The starting design was a helical minibinder of 93 residues, modelled against a SpoIIAA-like protein from Microbulbifer.

Target sequence: MKYKITWEKKLVCVDYFGEVTNKDIETAHFELNGDDRFYACDYLILNASECDLSAVSVPGLFRVIGTDLGATRTNQTLKVAMVTTSSINIERIKEYIERNRALNTPWEFKMLPSVEEAKKWFGV

Starting design: NPRIARLVHRNTMNVVYAVPRITDKNTEEIKKHLEKFLDEVEGAGPEEAAKLGKKFVDEAEETVLQDLADLPELVKIVIGGIQFLVDFQIANN

The two are predicted to dock like this:
């Protein structure tokens, strides 16, 4: 499996591994957005530090961003940290952030170099 | 799978409920189609959600709003979300 979801009280982390496809991300986000615990989260980590996003296409991200748009109805206060240092991953994640901002989603997005930096940003 | 159908139904409506945040000047016609679609999905319930979603996507591709390549990117994202939910429910029936 290309991802693992870990739930805490107010924090959920999705860790991606290996060569990640658009379908892997779509499936992870559907699982995440559909879980009853999602409404109570303040913080989301999308951890791409151990994966390769070079196979992810921008048009393919539209499906994920569309379902996330719906998820903002369930949770309007989320801070989303996307974790990577890879230039390829940075490029793909930037496309995801830009589209979410263009939709005026209420979530706050930051790209950060580590889970530790993400937790510092959250104040946890 | 009744749980998946309920999640798809809820998530489809939530995507459309978020549409008013789309402020692109060329979106008023698609917003009208989405409002009609929302009414249909709410009235029909979970078992019809994927069928109605597919109908909506097919009609959106055939409209005078032109092919998907000419639609504002924000509209493509909404259609993409609905299409994903349709595909997910079909694959898990």
């Amino acid at each position: 499996m290309k991802y693992k979801i870990t739930w805490e009280k107010k924090l959920v982390c999705v860790d991606y591994f290996g060569e990640v496809t658009n379908k892997d991300i779509e499936t992870a986000h559907f699982e995440l957005n559909g879980d009853d615990r999602f409404y109570a989260c303040d913080y989301l980590i999308l951890n791409a530090s151990e994966c390769d996003l070079s196979a992810v296409s921008v048009p393919g991200l539209f499906r994920v961003i569309g379902t996330d748009l719906g998820a903002t109805r369930t949770n309007q206060t989320l801070k989303v940290a996307m974790v990577t240092t890879s230039s390829i991953n940075i490029e793909r994640i930037k496309e995801y952030i830009e589209r979410n901002r263009a939709l005026n989603t209420p979530w706050e997005f930051k790209m950060l170099p580590s889970v530790e930096e993400a937790k510092k940003w959250f104040g946890v | 799978n009744p749980r998946i159908a309920r999640l798809v139904h809820r998530n489809t409506m939530n995507v459309v409920y978020a549409v008013p945040r789309i402020t692109d000047k060329n979106t008023e016609e698609i917003k009208k189609h989405l409002e009609k679609f929302l009414d249909e999905v709410e009235g029909a319930g979970p078992e019809e959600a994927a069928k109605l979603g597919k109908k909506f996507v097919d009609e959106a591709e055939e409209t005078v709003l032109q092919d998907l390549a000419d639609l504002p990117e924000l509209v493509k994202i909404v259609i993409g979300g609905i299409q994903f939910l349709v595909d997910f429910q079909i694959a898990n029936n």

The binder rested its first and fourth helices on a helical face of the target. From helix 1, Leu7 lay against target Gly34, Arg10 hydrogen-bonded to the backbone of target Asn33, and Asn14, Tyr17 and Ala18 covered target Leu69, Gly70 and Arg73. From helix 4, Leu74, Lys76 and Ile77 met the patch around target Phe62 and Leu103, while Phe84, Leu85 and Phe88 gathered around target Phe30. Binder Glu73 and Asp87 formed salt bridges with target Arg99 and Arg63, respectively.

All structures and outcomes here were computed, and none of these judgments of interface quality has experimental support. Each candidate was compared with the working design, the best one up to that point. Replacements always refer to the binder.

## Candidate 1

Asn14→Gln with Val15→Tyr ranked far lower, and no reliable complex emerged. Asn14 had rested on target Gly70 and Arg73, and Val15 had grazed the stretch from target Gly66 to Gly70. Glycines let a neighbouring helix come close, so larger side chains may have lacked room.

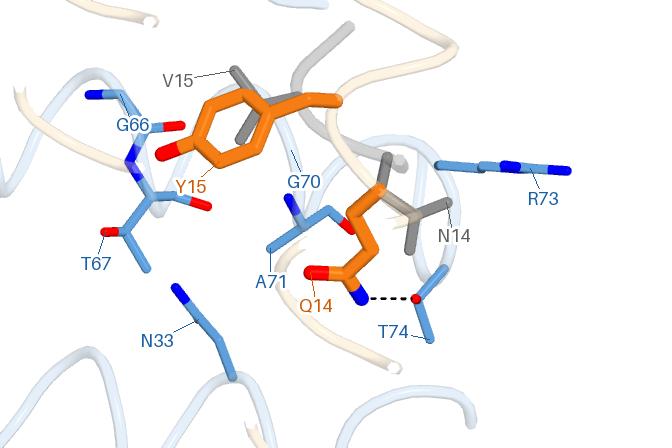
Asn14→Gln and Val15→Tyr near target Gly66, Gly70 and Arg73, with old side chains gray, new ones orange and target residues blue. Each close-up shows one of several predicted models, with close polar atoms joined by dashes; the description keeps to bonds found in a majority of the models.

## Candidate 2

Gly80→Ala and Phe84→Pro were predicted to be highly damaging. Gly80 had only brushed target Phe62 and Arg63, whereas Phe84 had contacted target Glu26, Phe30, Arg63 and Thr67. Proline removes that ring and tends to break helices, a plausible reason why the pose became uncertain.

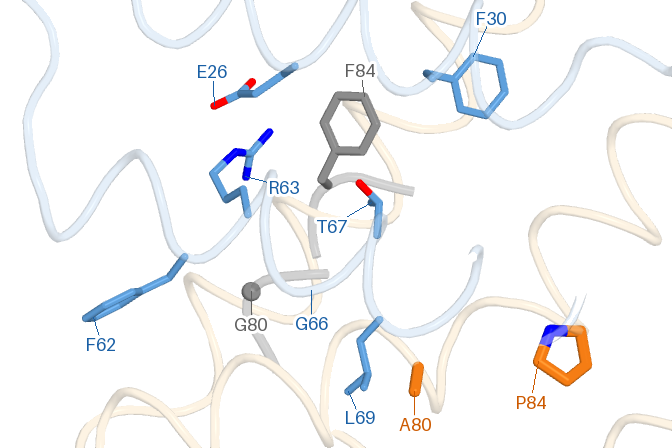
Phe84→Pro and Gly80→Ala overlaid on the earlier pose, near target Phe30, Phe62 and Arg63.

## Candidate 3

The pairing of Lys76→Met and Leu85→Glu ranked much lower, with no dependable pose. Lys76 had lain on target Phe62, and Leu85 on target Phe30. Methionine keeps a long nonpolar chain, so the carboxylate introduced beside Phe30 seemed the likelier problem.

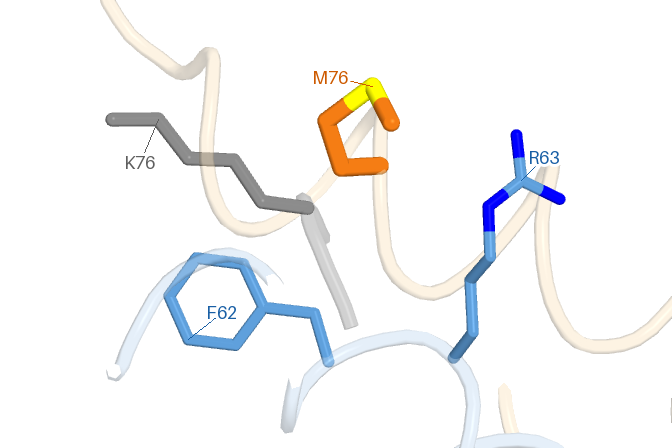
Lys76→Met beside target Phe62 and Arg63.

## Candidate 4

Leu7→Ser plus Glu73→Asp fell far down the ranking and left the placement unresolved. Serine offers little of the surface with which Leu7 had covered target Gly34. Aspartate keeps the charge of Glu73 but may have been too short to lie on target Phe62 and pair with target Arg99.

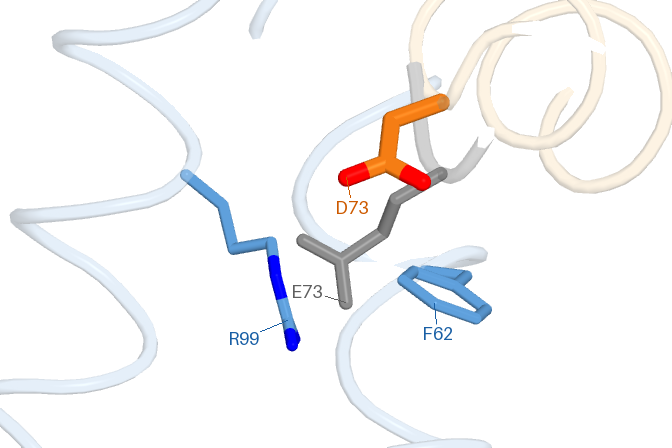
Glu73→Asp beside target Phe62 and Arg99.

## Candidate 5

Asn11→Asp with Phe84→Met ranked higher and became the working design. Asp11, like the asparagine, only skimmed target Phe30. Met84 kept the contacts with target Glu26, Arg63 and Thr67, gave up Phe30 and reached Val64. Meanwhile, binder Leu7 gained contact with target Phe30, and binder Phe88 with target Thr27. Flexible methionine may have fitted this site better than a rigid ring, though its effect could not be separated from that of Asp11.

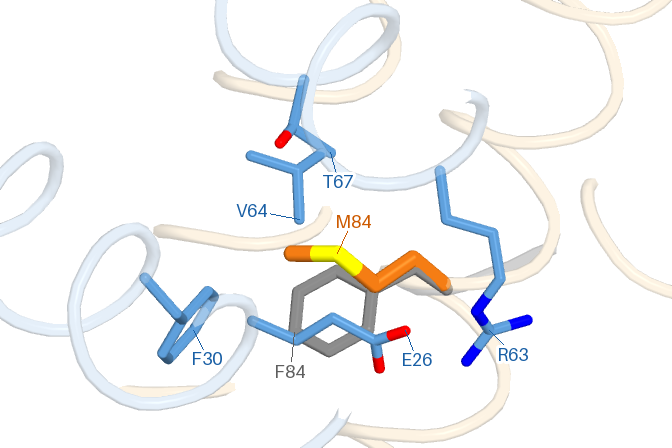
Phe84→Met among target Glu26, Phe30, Arg63, Val64 and Thr67.

## Candidate 6

Val15→Ile and Phe88→Val ranked well below the working design. Ile15 lost valine's light touch on the target. Phe88 had spanned target Glu26, Thr27 and Phe30, but the smaller Val88 reached only Phe30. Binder Asn14 also lost a hydrogen bond to target Arg73, and Met84 left target Val64, suggesting that both helices had loosened.

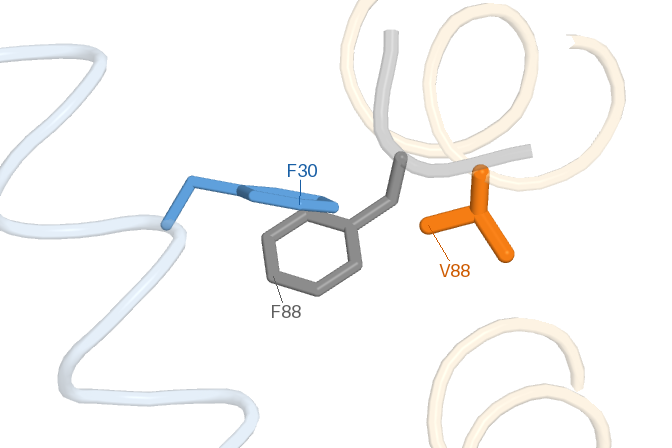
Phe88→Val beside target Phe30, with the old binder overlaid on the new pose.

## Candidate 7

Combining Leu74→Met with Phe88→Gln was predicted to be very damaging. Met74 still met target Leu103, as leucine had. Gln88 retained target Phe30 but lost Glu26 and Thr27, which pointed to the missing ring as the more probable cause.

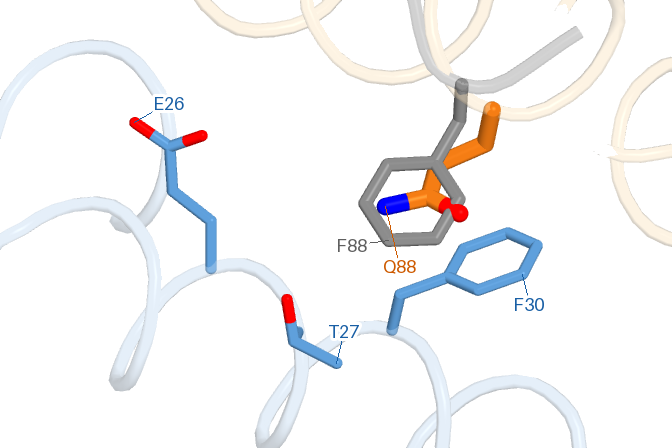
Phe88→Gln near target Glu26, Thr27 and Phe30.

## Candidate 8

With Glu73→Arg and Phe88→Asp, the design ranked far lower and could not be placed with confidence. Arg73 put a positive charge where glutamate had paired with target Arg99. Asp88 traded an aromatic contact for a negative charge near target Glu26. Repulsion at either site could have contributed.

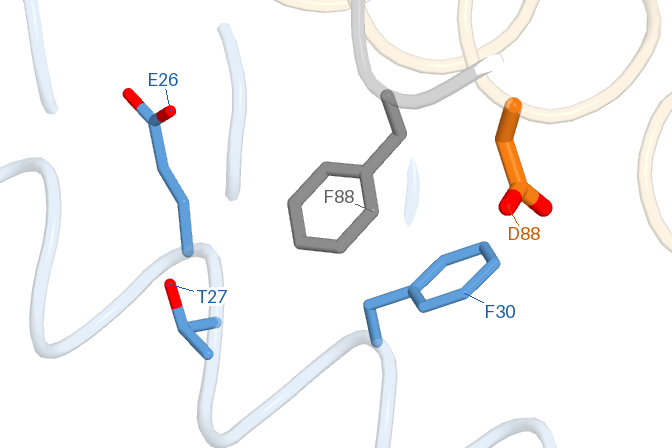
Phe88→Asp overlaid on the earlier pose, near target Glu26, Thr27 and Phe30.

## Candidate 9

Leu7→Tyr and Asn14→Tyr ranked lower. Tyr7 kept target Phe30 and Gly34 and added a hydrogen bond to the Phe30 backbone. Tyr14 stayed on target Gly70 and Arg73 but lacked asparagine's hydrogen bond to the latter. Binder Arg3 gained a salt bridge to target Asp36, while binder Arg10 lost its bond to target Asn33 and Glu73 lost packing against target Arg99. The rings found room, but apparently at the expense of more useful contacts.

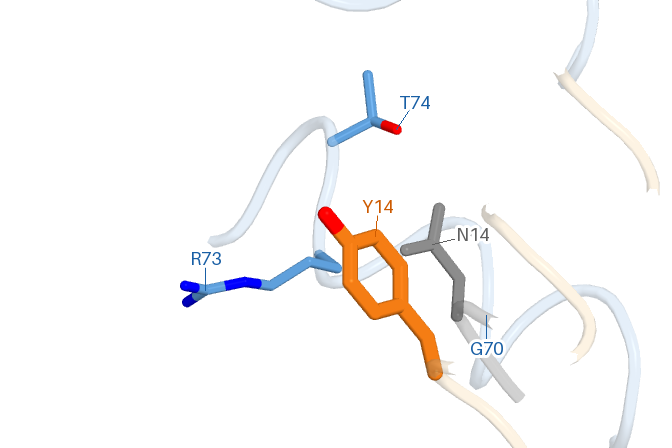
Asn14→Tyr beside target Gly70, Arg73 and Thr74.

## Candidate 10

Arg10→Glu together with Gln83→Asp was predicted to be severely damaging, leaving no credible pose. Glutamate's side chain cannot donate the hydrogen bond that Arg10 had presumably offered the backbone of target Asn33. Gln83 had scarcely reached target Arg63, and placing an acid there did not compensate.

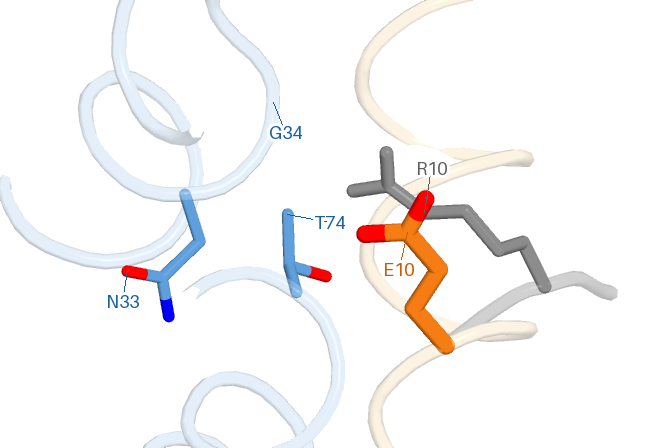
Arg10→Glu overlaid on the earlier pose, near target Asn33, Gly34 and Thr74.

## Candidate 11

Glu73→Ile and Phe88→Tyr ranked much lower, and the arrangement of the chains became doubtful. Isoleucine could not preserve the salt bridge to target Arg99. Tyrosine kept a ring but added a hydroxyl where Phe88 had met target Glu26, Thr27 and Phe30, so even this modest replacement may have disturbed the fit.

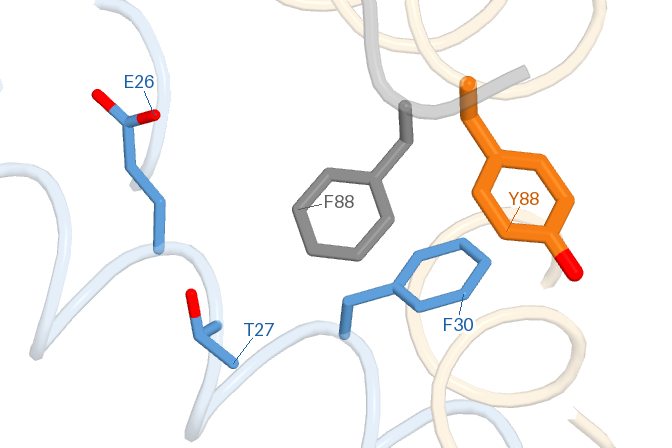
Phe88→Tyr overlaid on the earlier pose, near target Glu26, Thr27 and Phe30.

## Candidate 12

The candidate carrying Asn14→Ala and Leu74→Phe dropped sharply in rank and had no reliable pose. Alanine removed the amide that had hydrogen-bonded to target Arg73, and phenylalanine may have crowded target Leu103, which Leu74 had touched.

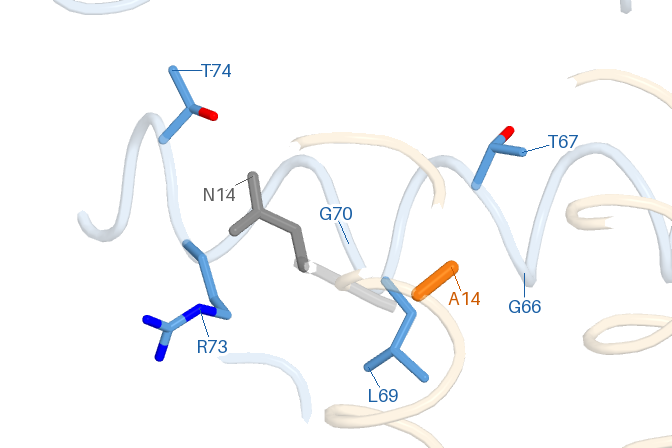
Asn14→Ala overlaid on the earlier pose, near target Gly70 and Arg73.

## Candidate 13

Leu74→Gln with Ile77→Ala was predicted to be strongly damaging, and no convincing complex formed. Both original residues had touched target Leu103, and Ile77 had also reached target Phe62, Ile65 and Arg99. A polar amide and a lone methyl group probably left this largely hydrophobic patch poorly covered.

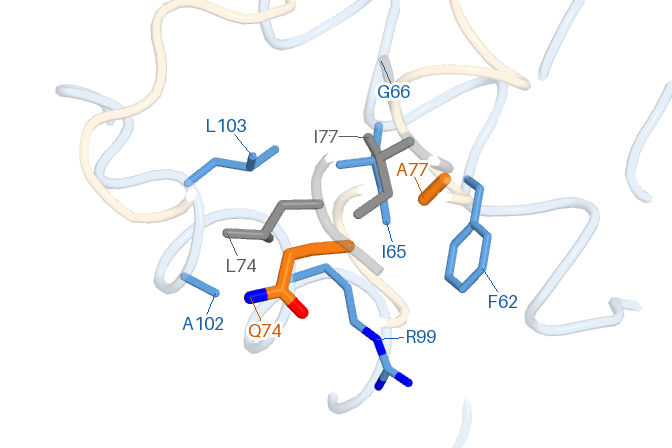
Ile77→Ala and Leu74→Gln overlaid on the earlier pose, near target Phe62, Ile65, Arg99 and Leu103.

## Candidate 14

Val8→Ile and Tyr17→Pro ranked far lower, with the binder's position uncertain. Val8 had touched target Phe30, and isoleucine is only a little larger. Proline seemed the greater disturbance, since it removed the ring lying on target Arg73 and could have bent helix 1.

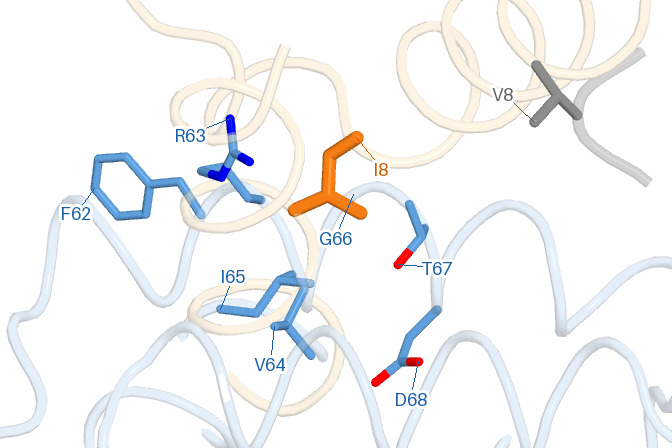
Val8→Ile overlaid on the earlier pose, with target Phe62 through Asp68 drawn.

## Candidate 15

Arg10→Ser plus Ile22→Val was predicted to be highly damaging and gave no trustworthy pose. Serine was probably too short to reproduce arginine's hydrogen bond to the backbone of target Asn33. Ile22 sat in a loop without lasting target contact, so any effect there was likely indirect.

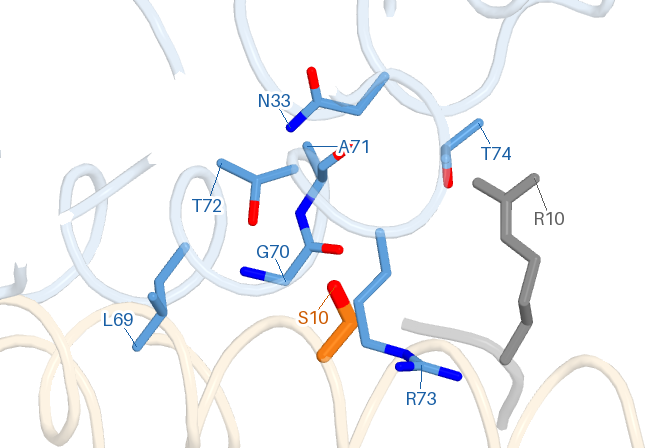
Arg10→Ser overlaid on the earlier pose, near target Asn33, Gly70 and Thr74.

## Candidate 16

Arg3→His and Asp87→Gln ranked far below the working design, again without a settled pose. Histidine lacks the reach of Arg3, which had hydrogen-bonded to the backbone of target Gly34. Neutral glutamine could not keep the salt bridge between Asp87 and target Arg63. Either loss may have mattered.

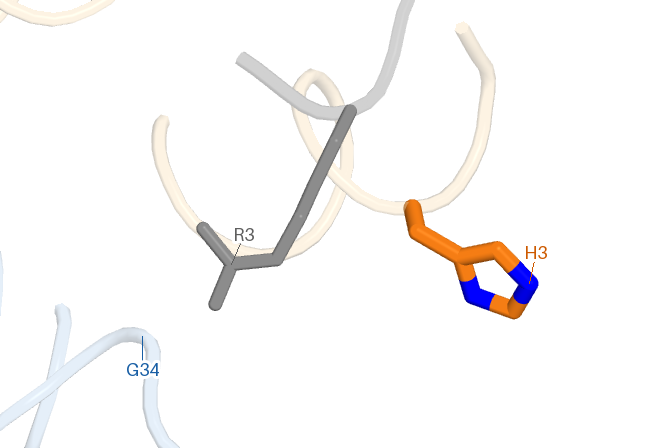
Arg3→His overlaid on the earlier pose, beside target Gly34.

## Candidate 17

Arg10→Tyr with Phe88→Tyr ranked lower. The binder shifted, with Tyr10 keeping a hydrogen bond to the backbone of target Asn33 and adding packing against target Asn33, Gly70 and Ala71. Tyr88 held target Phe30 but lost Glu26 and Thr27. Binder Arg6 newly engaged target Gly34 and Asp36, whereas binder Leu7, Val8 and Asn14 lost target Gly34, Phe30 and Gly70, respectively. The gains evidently did not offset these losses.

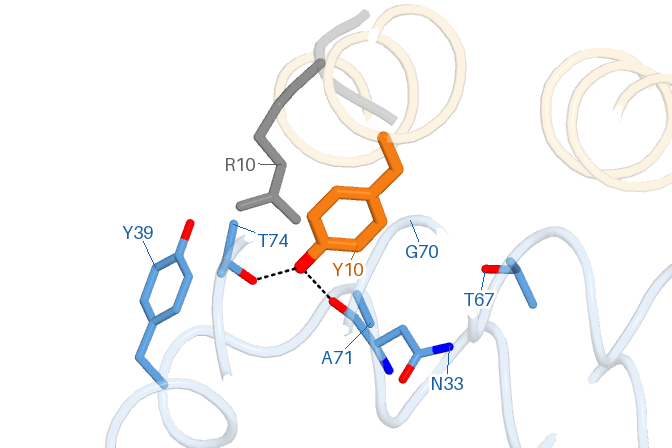
Arg10→Tyr near target Asn33, Gly70 and Ala71, with the old binder overlaid on the new pose.

## Candidate 18

Phe37→Trp and Ala50→Lys were predicted to be highly advantageous, and both entered the working design. These positions, in helices 2 and 3, made no lasting target contact before or after. Binder Ile4 gained target Phe30, while binder Glu73 and Ile77 lost packing against target Arg99, and Leu74 left target Leu103. These contacts did not explain so large a gain, which may have come from changes within the binder's own fold.

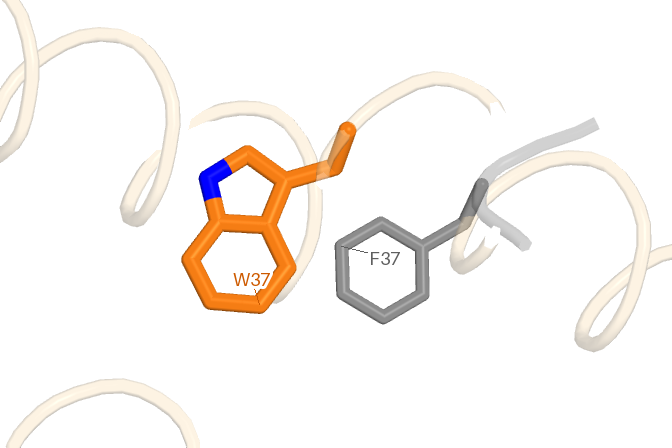
Phe37→Trp with the old binder overlaid on the new pose and no target residue near enough to draw.

## Candidate 19

Lys32→Gln with Phe88→Ile ranked much lower and yielded no dependable complex. Lys32, in helix 2, had made no lasting target contact. Isoleucine stayed hydrophobic but probably could not span target Glu26, Thr27 and Phe30 as the flat ring of Phe88 had.

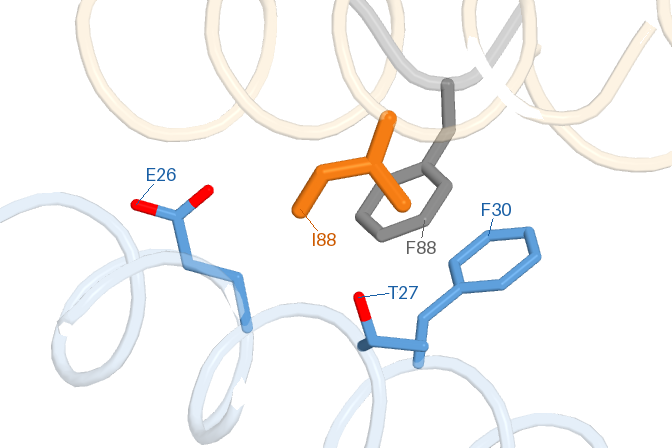
Phe88→Ile overlaid on the earlier pose, near target Glu26, Thr27 and Phe30.

## The final design and the target's preferences

Candidate 18 was the best overall, with a confidently predicted interface that ranked far above the start. It carried Asn11→Asp, Phe37→Trp, Ala50→Lys and Phe84→Met.

Final design: NPRIARLVHRDTMNVVYAVPRITDKNTEEIKKHLEKWLDEVEGAGPEEAKKLGKKFVDEAEETVLQDLADLPELVKIVIGGIQMLVDFQIANN

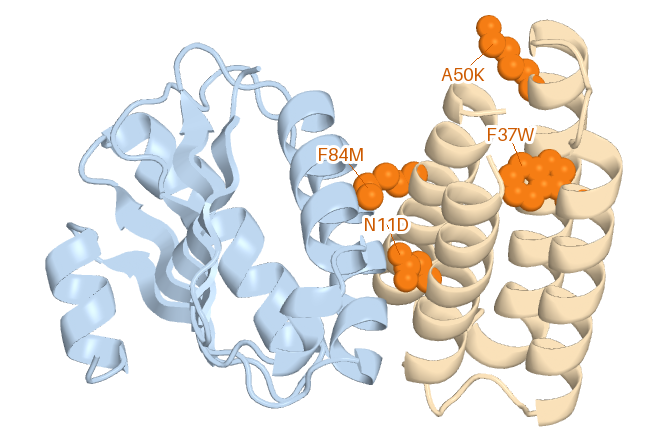
The final complex, with the target pale blue, the binder pale orange and side chains that differ from the start as orange spheres.

Because replacements came in pairs, preferences at single positions remained inferences. The predictions favored a hydrophobic cluster around target Phe30, supplied by binder Ile4, Leu7, Val8, Leu85 and Phe88. The evidence was strongest for phenylalanine at 88, since every candidate that replaced it ranked lower, even with tyrosine. Nearby, flexible Met84 suited the site formed by target Glu26, Arg63, Val64 and Thr67, and binder Ile77 provided nonpolar bulk against target Phe62, Ile65 and Leu103.

Around this core, the predictions favored acids at binder positions 73 and 87, facing target Arg99 and Arg63. They also favored long hydrogen-bond donors at 3 and 10 for the backbone of target Gly34 and Asn33, with Arg10 also reaching target Tyr39 in the final design. Compact Asn14 and aromatic Tyr17 suited the surface around target Gly70 and Arg73.

The changes to avoid, by these predictions, were proline in the contacting helices, acids beside target Phe30 at positions 85 and 88, extra bulk at 14 and 15, a trimmed side chain at 77, and loss of the salt bridges or backbone hydrogen bonds.